# Changing a nanobody's interface with a Mangrovimonas sorting domain protein

The target is a secretion system C-terminal sorting domain-containing protein from an unclassified Mangrovimonas, possibly just one domain of it.

Target sequence: MENNQIDLAKITYSKFSKELKVKASQGTNLKNVSVYNVLGQRILNKTRLNSNETSLIFSRVENQSYVVVIESSEGVFSKIIALNNL

Starting nanobody: QVQLVESGGGLVQAGDSLRLSCAASGLTSDSYVLGWFRQAPGREREFVASIMVRFNITYGTDSVKGRFAISRDNAKNTMYLQMNSLKPEDTAVYYCAAWPLGGPYRDYGYWGQGTQVTVSS

Backbone model:
């Protein structure tokens, strides 16, 4: 079964600023953003958000996948992303 | 009490497929990670694939990506590892495991007894 969930947030990482940027679709307010490694350990967590966008400092990125979990006014969404430290 | 029981291992030829099952009991919430690890003779146990139950997110390591797929049947509390295009290098004892989301698997994980997969060339 394919996932029917609409992707309501764009996630990018800047190696220059070491920021993981999350921008929700228009009309969506972020509440909480968490980052897990693939073994389910929580690496980052930013709470009490009230904006359609945020950034998190992620200084120690490894060449691997991470799971970003976004709690928003439109519900909880999650996305796996591949990052590297090159 | 959490109990994990693997099944479905066996002897197969290179290129064959095999499906492992992990019957889980005692898991009362979706706040767990379920995973597969494997251990070849003379090697340390290595991570293969995981599913974060709450988020329904799966991941497999690079060596198995595109060949192995992890899935779960909520109604049966059973996790599966579908292994396609098997290679002799996949020969190992395969373990299923469960550990709390957010926590380390080494200190708080539950483990099955393992099932042998042997892939002959």
């Amino acid at each position: 079964m394919e996932n029917n969930q609409i992707d309501l947030a764009k996630i990018t990482y800047s190696k220059f600023s070491k920021e993981l940027k999350v921008k929700a679709s228009q009309g969506t307010n972020l509440k909480n953003v968490s980052v897990y490694n693939v073994l389910g350990q929580r690496i980052l967590n930013k709470t009490r958000l009230n904006s359609n966008e945020t950034s998190l400092i992620f200084s120690r990125v490894e060449n691997q996948s991470y799971v970003v979990v976004i709690e928003s006014s439109e519900g909880v969404f999650s996305k796996i992303i591949a990052l590297n430290n090159l | 009490q959490v109990q994990l029981v693997e099944s479905g291992g066996g002897l197969v030829q290179a290129g064959d497929s095999l499906r492992l099952s992990c019957a889980a009991s005692g898991l009362t919430s979706d706040s767990y990670v379920l995973g597969w690890f494997r251990q070849a003779p003379g090697r340390e146990r290595e991570f293969v694939a995981s599913i974060m139950v709450r988020f329904n997110i799966t991941y497999g390591t690079d060596s198995v990506k595109g060949r192995f797929a992890i899935s779960r049947d909520n109604a049966k509390n059973t996790m599966y590892l579908q292994m396609n295009s098997l290679k002799p290098e996949d020969t190992a004892v395969y373990y299923c495991a469960a550990w709390p989301l957010g926590g380390p698997y080494r200190d708080y994980g539950y483990w099955g007894q393992g099932t042998q997969v042997t892939v002959s060339s």

All structures and binding effects here are computed estimates that experiments would have to confirm. Residues are numbered sequentially along each chain, not by an antibody scheme.

The starting design sits across target strands and an adjoining loop. From CDR2, Met52 touches target Val38, Gly40 and Val67, while Phe55 lies against target Tyr36 and Val69. Ile57 covers target Val67, Ser78 and Ile80, and Tyr59 meets target Val38, Ser65 and Ile80. Ser50 hydrogen-bonds to the backbone of target Val38.

The binder's framework Phe47 and CDR3 residues Trp99 and Tyr105 surround target Leu39, with Trp99 also bonding to its backbone. Binder Leu101 rests on target Tyr36 and Gly40, and Gly102 makes a backbone hydrogen bond with that glycine. Each mutant is compared with its parent, the best design so far, and all changes are in the binder.

1. Ser50Trp, Ile57Asp and Thr58Val alter CDR2. Ser50 bonds to target Val38, Ile57 covers target Val67, Ser78 and Ile80, and Thr58 only grazes that isoleucine. Predicted affinity falls sharply, and no reliable binding pose emerges. Tryptophan may crowd the target loop, and aspartate would put a charge against nonpolar side chains.

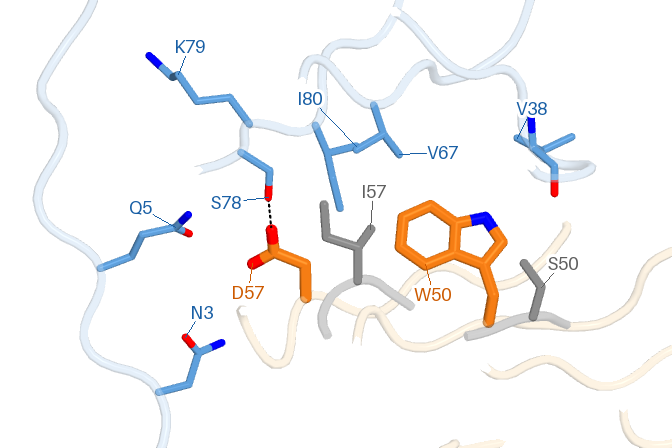
Ile57Asp and Ser50Trp near target Val38, Val67 and Ile80, with old side chains gray, new ones orange and target residues blue. These views use one predicted model apiece and draw its polar contacts as dashes; the text goes by what most predictions agree on, which may be fewer bonds.

2. Phe55Leu and Ile57Thr replace the ring on target Tyr36 and Val69 and the side chain over target Val67, Ser78 and Ile80. This mutant is predicted to bind much worse. Its placement is uncertain, but shrinking both residues while making one polar may leave the strands poorly covered.

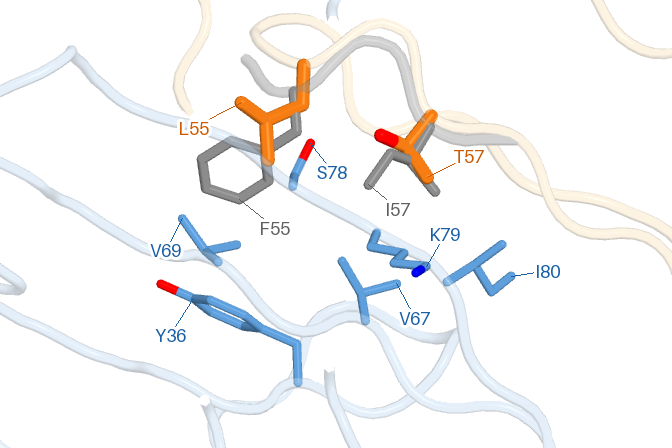
Phe55Leu and Ile57Thr overlaid on the parent's pose, near target Tyr36, Val67, Val69 and Ile80.

3. Met52Thr changes the contact with target Val38, Gly40 and Val67, and Phe55His the contact with target Tyr36 and Val69. The pair is predicted to be strongly deleterious, with no dependable structure for the complex. Both replacements are more polar, which probably suits this largely hydrophobic patch poorly.

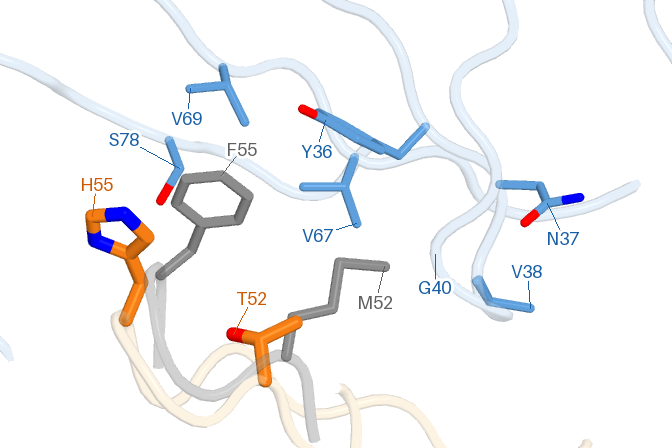
Phe55His and Met52Thr overlaid on the parent's pose, near target Tyr36, Val38, Val67 and Val69.

4. Phe55Asp accompanies Leu101Ile and Gly102Ser. Phe55 and Leu101 share target Tyr36, while Gly102 bonds to target Gly40. Predicted affinity falls a long way, and the new contacts cannot be assigned. Burying aspartate is a plausible cost, though the CDR3 changes could also disturb the backbone pairing.

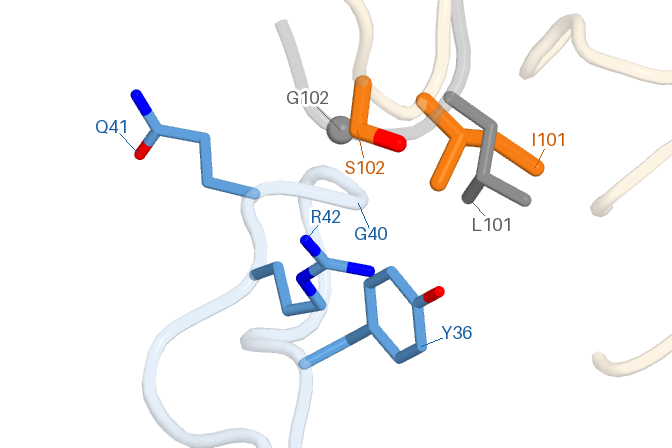
Leu101Ile and Gly102Ser overlaid on the parent's pose, near target Tyr36, Gly40, Gln41 and Arg42.

5. Met52His, Leu101Tyr and Gly102Gln all replace residues that contact target Gly40. The result is predicted to bind far worse and has no convincing pose. A target glycine allows close approach, so the added rings and glutamine side chain may lack room.

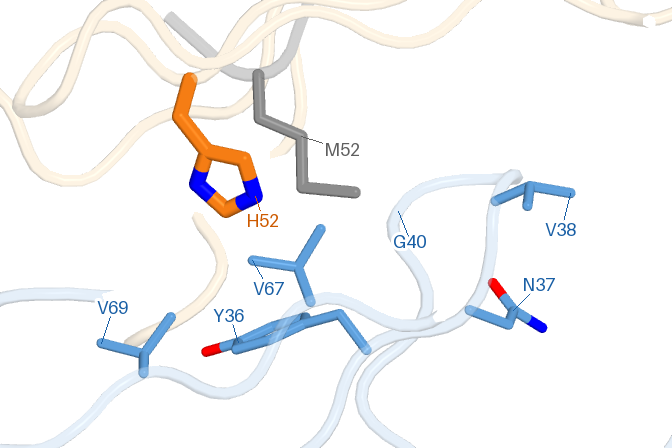
Met52His beside target Tyr36, Val38, Gly40 and Val67.

6. Met52Val, Phe55Met and Ile57Tyr rework the cluster covering target Tyr36, Val67, Val69 and Ile80. A large fall in predicted affinity follows, leaving the binding arrangement unclear. The replacements remain mostly hydrophobic, which suggests that shape matters here as well as nonpolar character.

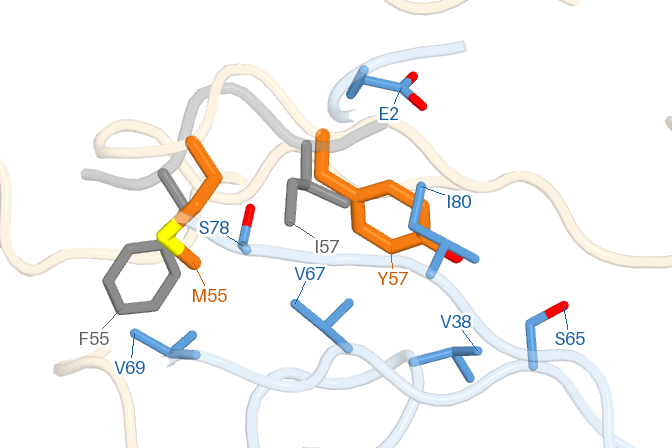
Ile57Tyr and Phe55Met near target Val67, Val69, Ser78 and Ile80.

7. Phe55Met, Tyr59Phe and Leu101Tyr come together. Phe55 and Leu101 touch target Tyr36, and Tyr59 meets target Val38, Ser65 and Ile80. The combination is predicted to be strongly deleterious. Without a trustworthy pose, the lost ring at 55, lost hydroxyl at 59 and added bulk at 101 all remain possible causes.

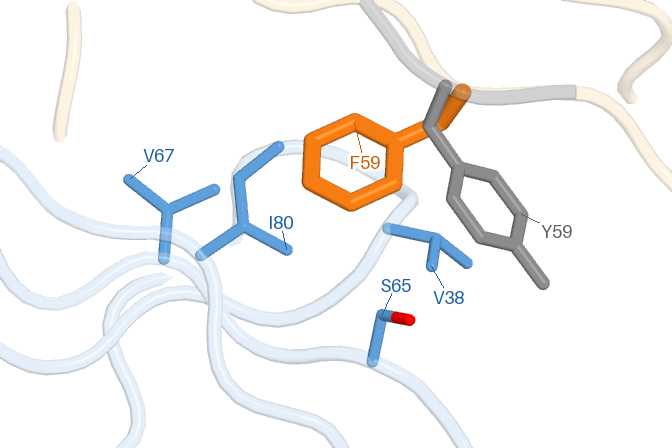
Tyr59Phe beside target Val38, Ser65, Val67 and Ile80.

8. Phe55Ser replaces the ring against target Tyr36 and Val69, and Gly102Ala adds a methyl group where the backbone bonds to target Gly40. Predicted affinity falls steeply, and the binder cannot be placed reliably. Serine probably covers too little surface, while alanine may restrict the CDR3 backbone.

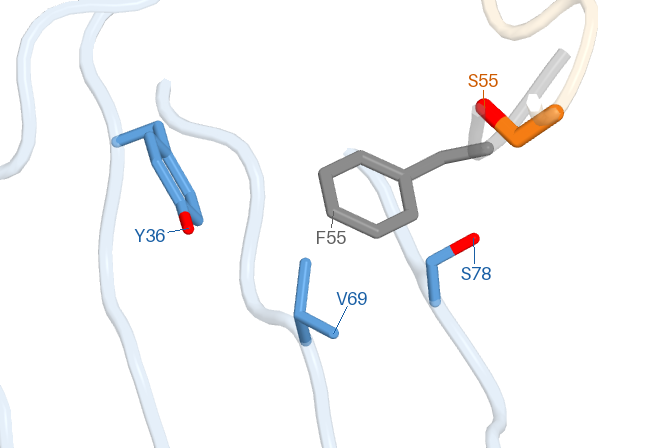
Phe55Ser overlaid on the parent's pose, near target Tyr36, Val69 and Ser78.

9. Met52Ala shortens the residue touching target Val38, Gly40 and Val67, and Pro104Asn replaces a proline that brushes target Gln41. The mutant is predicted to bind much worse, with no settled pose. Alanine may leave a cavity, and losing proline may loosen CDR3.

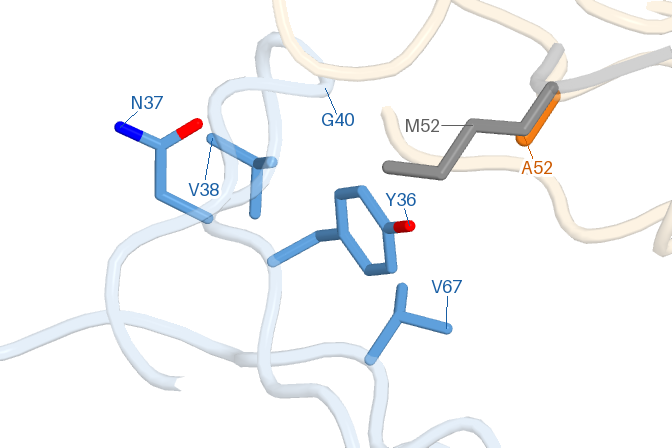
Met52Ala beside target Tyr36, Val38, Gly40 and Val67.

10. Ile57Val trims the side chain over target Val67, Ser78 and Ile80, while Trp99His replaces the ring that touches and hydrogen-bonds to target Leu39. Predicted affinity falls, so the starting design remains the parent. The pose is uncertain. Polar histidine may be a poor neighbor for leucine, but this pair cannot separate the two effects.

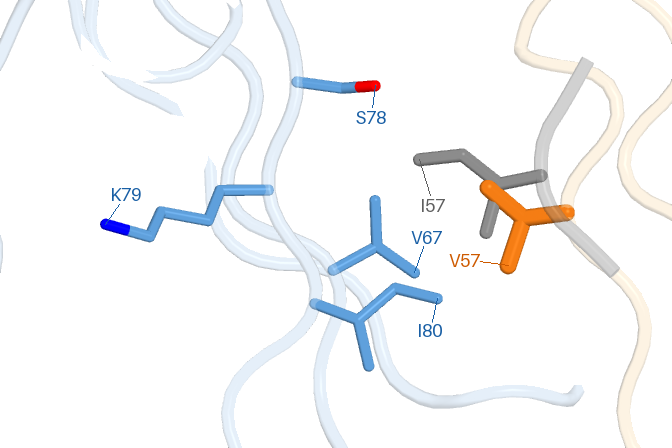
Ile57Val beside target Val67, Ser78 and Ile80.

11. Phe55Tyr adds a hydroxyl to the ring on target Tyr36 and Val69, and Ile57Val again trims the residue over target Val67, Ser78 and Ile80. Predicted affinity rises, and both changes enter the parent. Tyr55 keeps the ring's contacts and reaches target Val76, while Val57 gives up only target Ser78. Binder Met52 shifts from target Val38 to Tyr36. Wider coverage of the strands may explain the gain, and the tolerance of valine points toward histidine as the previous mutant's problem.

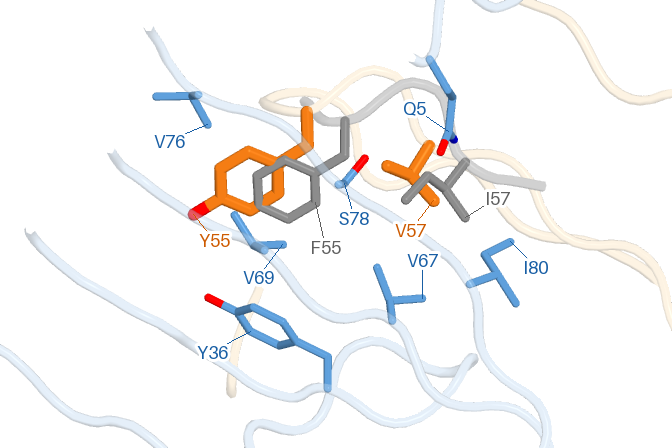
Phe55Tyr and Ile57Val near target Tyr36, Val67, Val69, Val76 and Ile80.

12. Arg54Lys, Tyr105Phe and Tyr108Gly are combined. Tyr105 lies against target Leu39, and the other two have no lasting target contact. This set is predicted to be beneficial and is carried forward. Phe105 stays on the leucine, Lys54 and Gly108 remain uninvolved, and binder Gly102 gains a backbone hydrogen bond with target Arg42. A less polar ring may suit leucine, or CDR3 may settle more favorably, but no single change can take the credit.

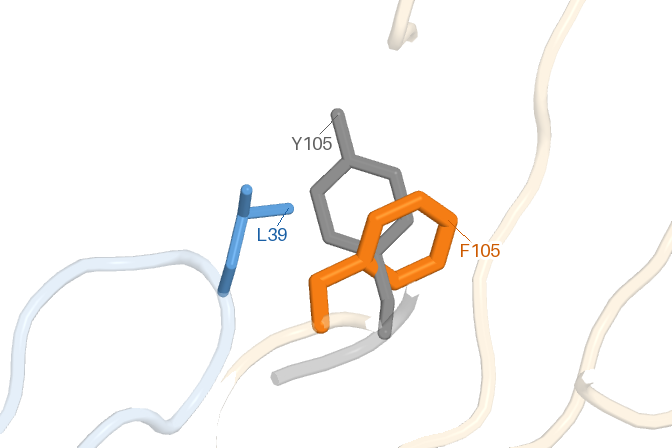
Tyr105Phe beside target Leu39.

13. Met52Ile changes the residue now touching target Tyr36 and Val67, and Trp99Gly removes a side chain that touches and bonds to target Leu39. The pair is predicted to be roughly neutral, so the parent stays. Ile52 keeps only target Val67, Gly99 has no steady contact, and the bond to target Arg42 disappears. Binder Val33 and Phe37 now meet target Leu39, perhaps offsetting those losses.

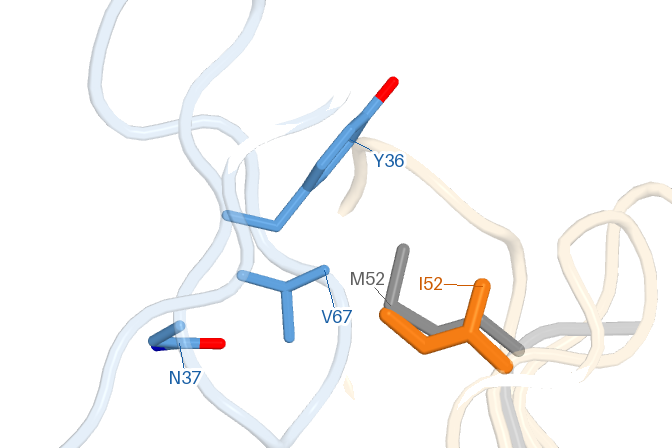
Met52Ile beside target Tyr36, Asn37 and Val67.

14. Trp99Gly again removes the ring on target Leu39, this time with Gly109Ala at a position lacking steady target contact. The mutant is predicted to bind better and becomes the parent. Neither new residue engages the target consistently, but binder Val33 gains target Leu39, and Tyr59 regains target Ile80. Removing the bulky ring may let the leucine seat more closely, although alanine could also help by shaping CDR3.

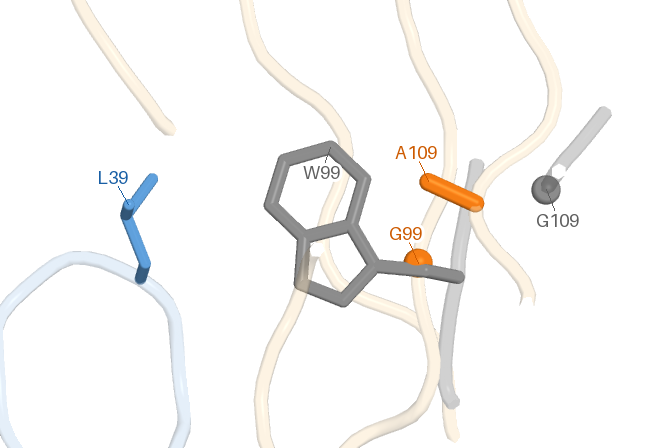
Trp99Gly and Gly109Ala shown with target Leu39.

15. Tyr55Phe removes the hydroxyl from the residue spanning target Tyr36, Val69 and Val76, and Phe105Leu replaces the ring on target Leu39. Predicted affinity falls sharply. Phe55 no longer reaches target Val76. Leu105 still touches the leucine, but binder Val33, Tyr59 and Leu101 lose target Leu39, Ile80 and Gly40, respectively. These scattered losses suggest that one or both parent residues help seat the whole interface.

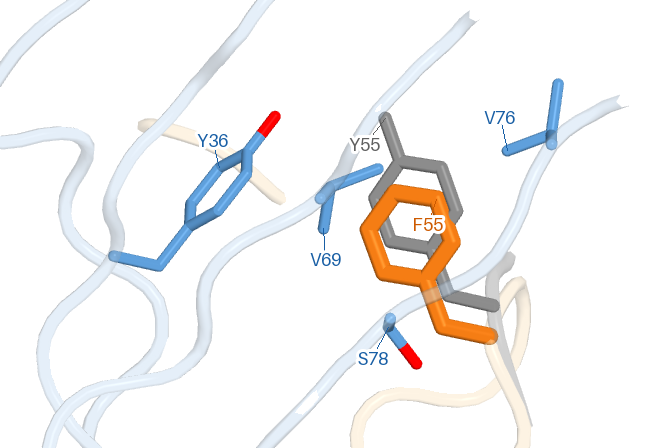
Tyr55Phe beside target Tyr36, Val69, Val76 and Ser78.

16. Tyr55Val and Tyr59Leu exchange two rings for aliphatic side chains. The first ring covers target Tyr36, Val69 and Val76, and the second target Val38, Ser65 and Ile80. Together the changes are predicted to be strongly deleterious, and no credible pose remains. The smaller residues probably cannot span the same surface.

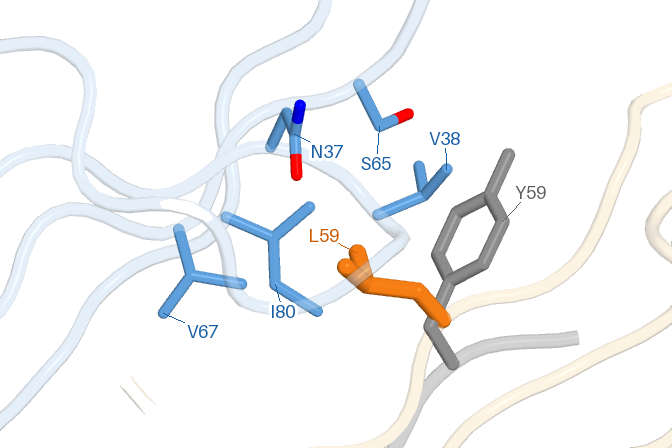
Tyr59Leu beside target Val38, Ser65, Val67 and Ile80.

17. Tyr55Phe and Tyr59Val alter the same tyrosines, whose contacts include target Val76 and Ser65, respectively. This mutant is predicted to bind worse. Both of those contacts vanish, although Phe55 holds target Tyr36 and Val69, Val59 holds target Val38 and Ile80, and binder Met52 picks up target Gly40. Shorter reach is again a likely cause.

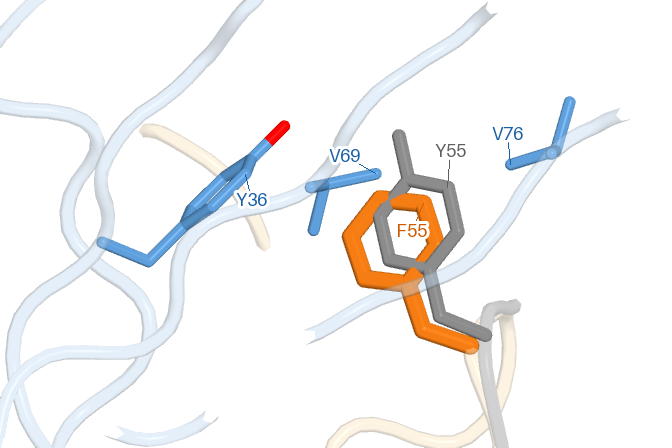
Tyr55Phe beside target Tyr36, Val69 and Val76.

The best design is mutant 14, carrying Arg54Lys, Phe55Tyr, Ile57Val, Trp99Gly, Tyr105Phe, Tyr108Gly and Gly109Ala. It is predicted to bind far better than the start, with moderate confidence in its modelled interface.

Final sequence: QVQLVESGGGLVQAGDSLRLSCAASGLTSDSYVLGWFRQAPGREREFVASIMVKYNVTYGTDSVKGRFAISRDNAKNTMYLQMNSLKPEDTAVYYCAAGPLGGPFRDGAYWGQGTQVTVSS

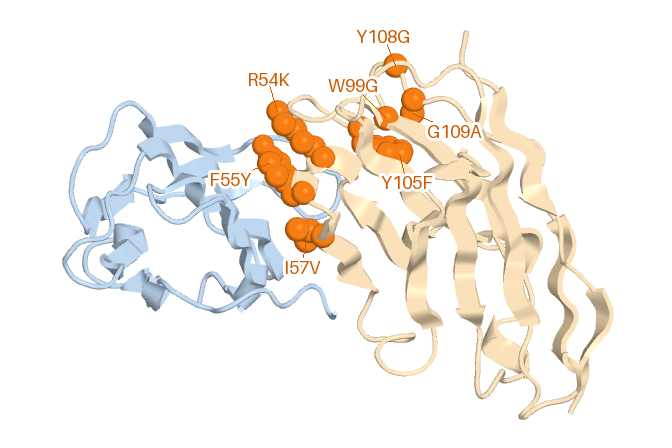
The final complex, with the target pale blue, the binder pale orange and side chains that differ from the start as orange spheres.

The predictions favor a closely fitted, mostly hydrophobic CDR2 surface over the target's strands. That means tyrosine at 55 to span target Tyr36, Val69 and Val76, and tyrosine at 59 for target Val38, Ser65 and Ile80. Between them, flexible Met52 and compact Val57 cover target Val67.

At the target loop, the predictions favor binder Val33, Phe47 and Phe105 around target Leu39, with glycine at 99 apparently leaving room, and Leu101 against target Tyr36 and Gly40. Small residues supply the hydrogen bonds: Ser50 to the backbone of target Val38, and Gly102 to those of target Gly40 and Arg42.

The predictions disfavor charged or small polar residues at 55 and 57, loss of the rings at 55, 59 and 105, and added bulk at 50 or 102. Every mutant combines changes, so these preferences for individual positions remain inferences.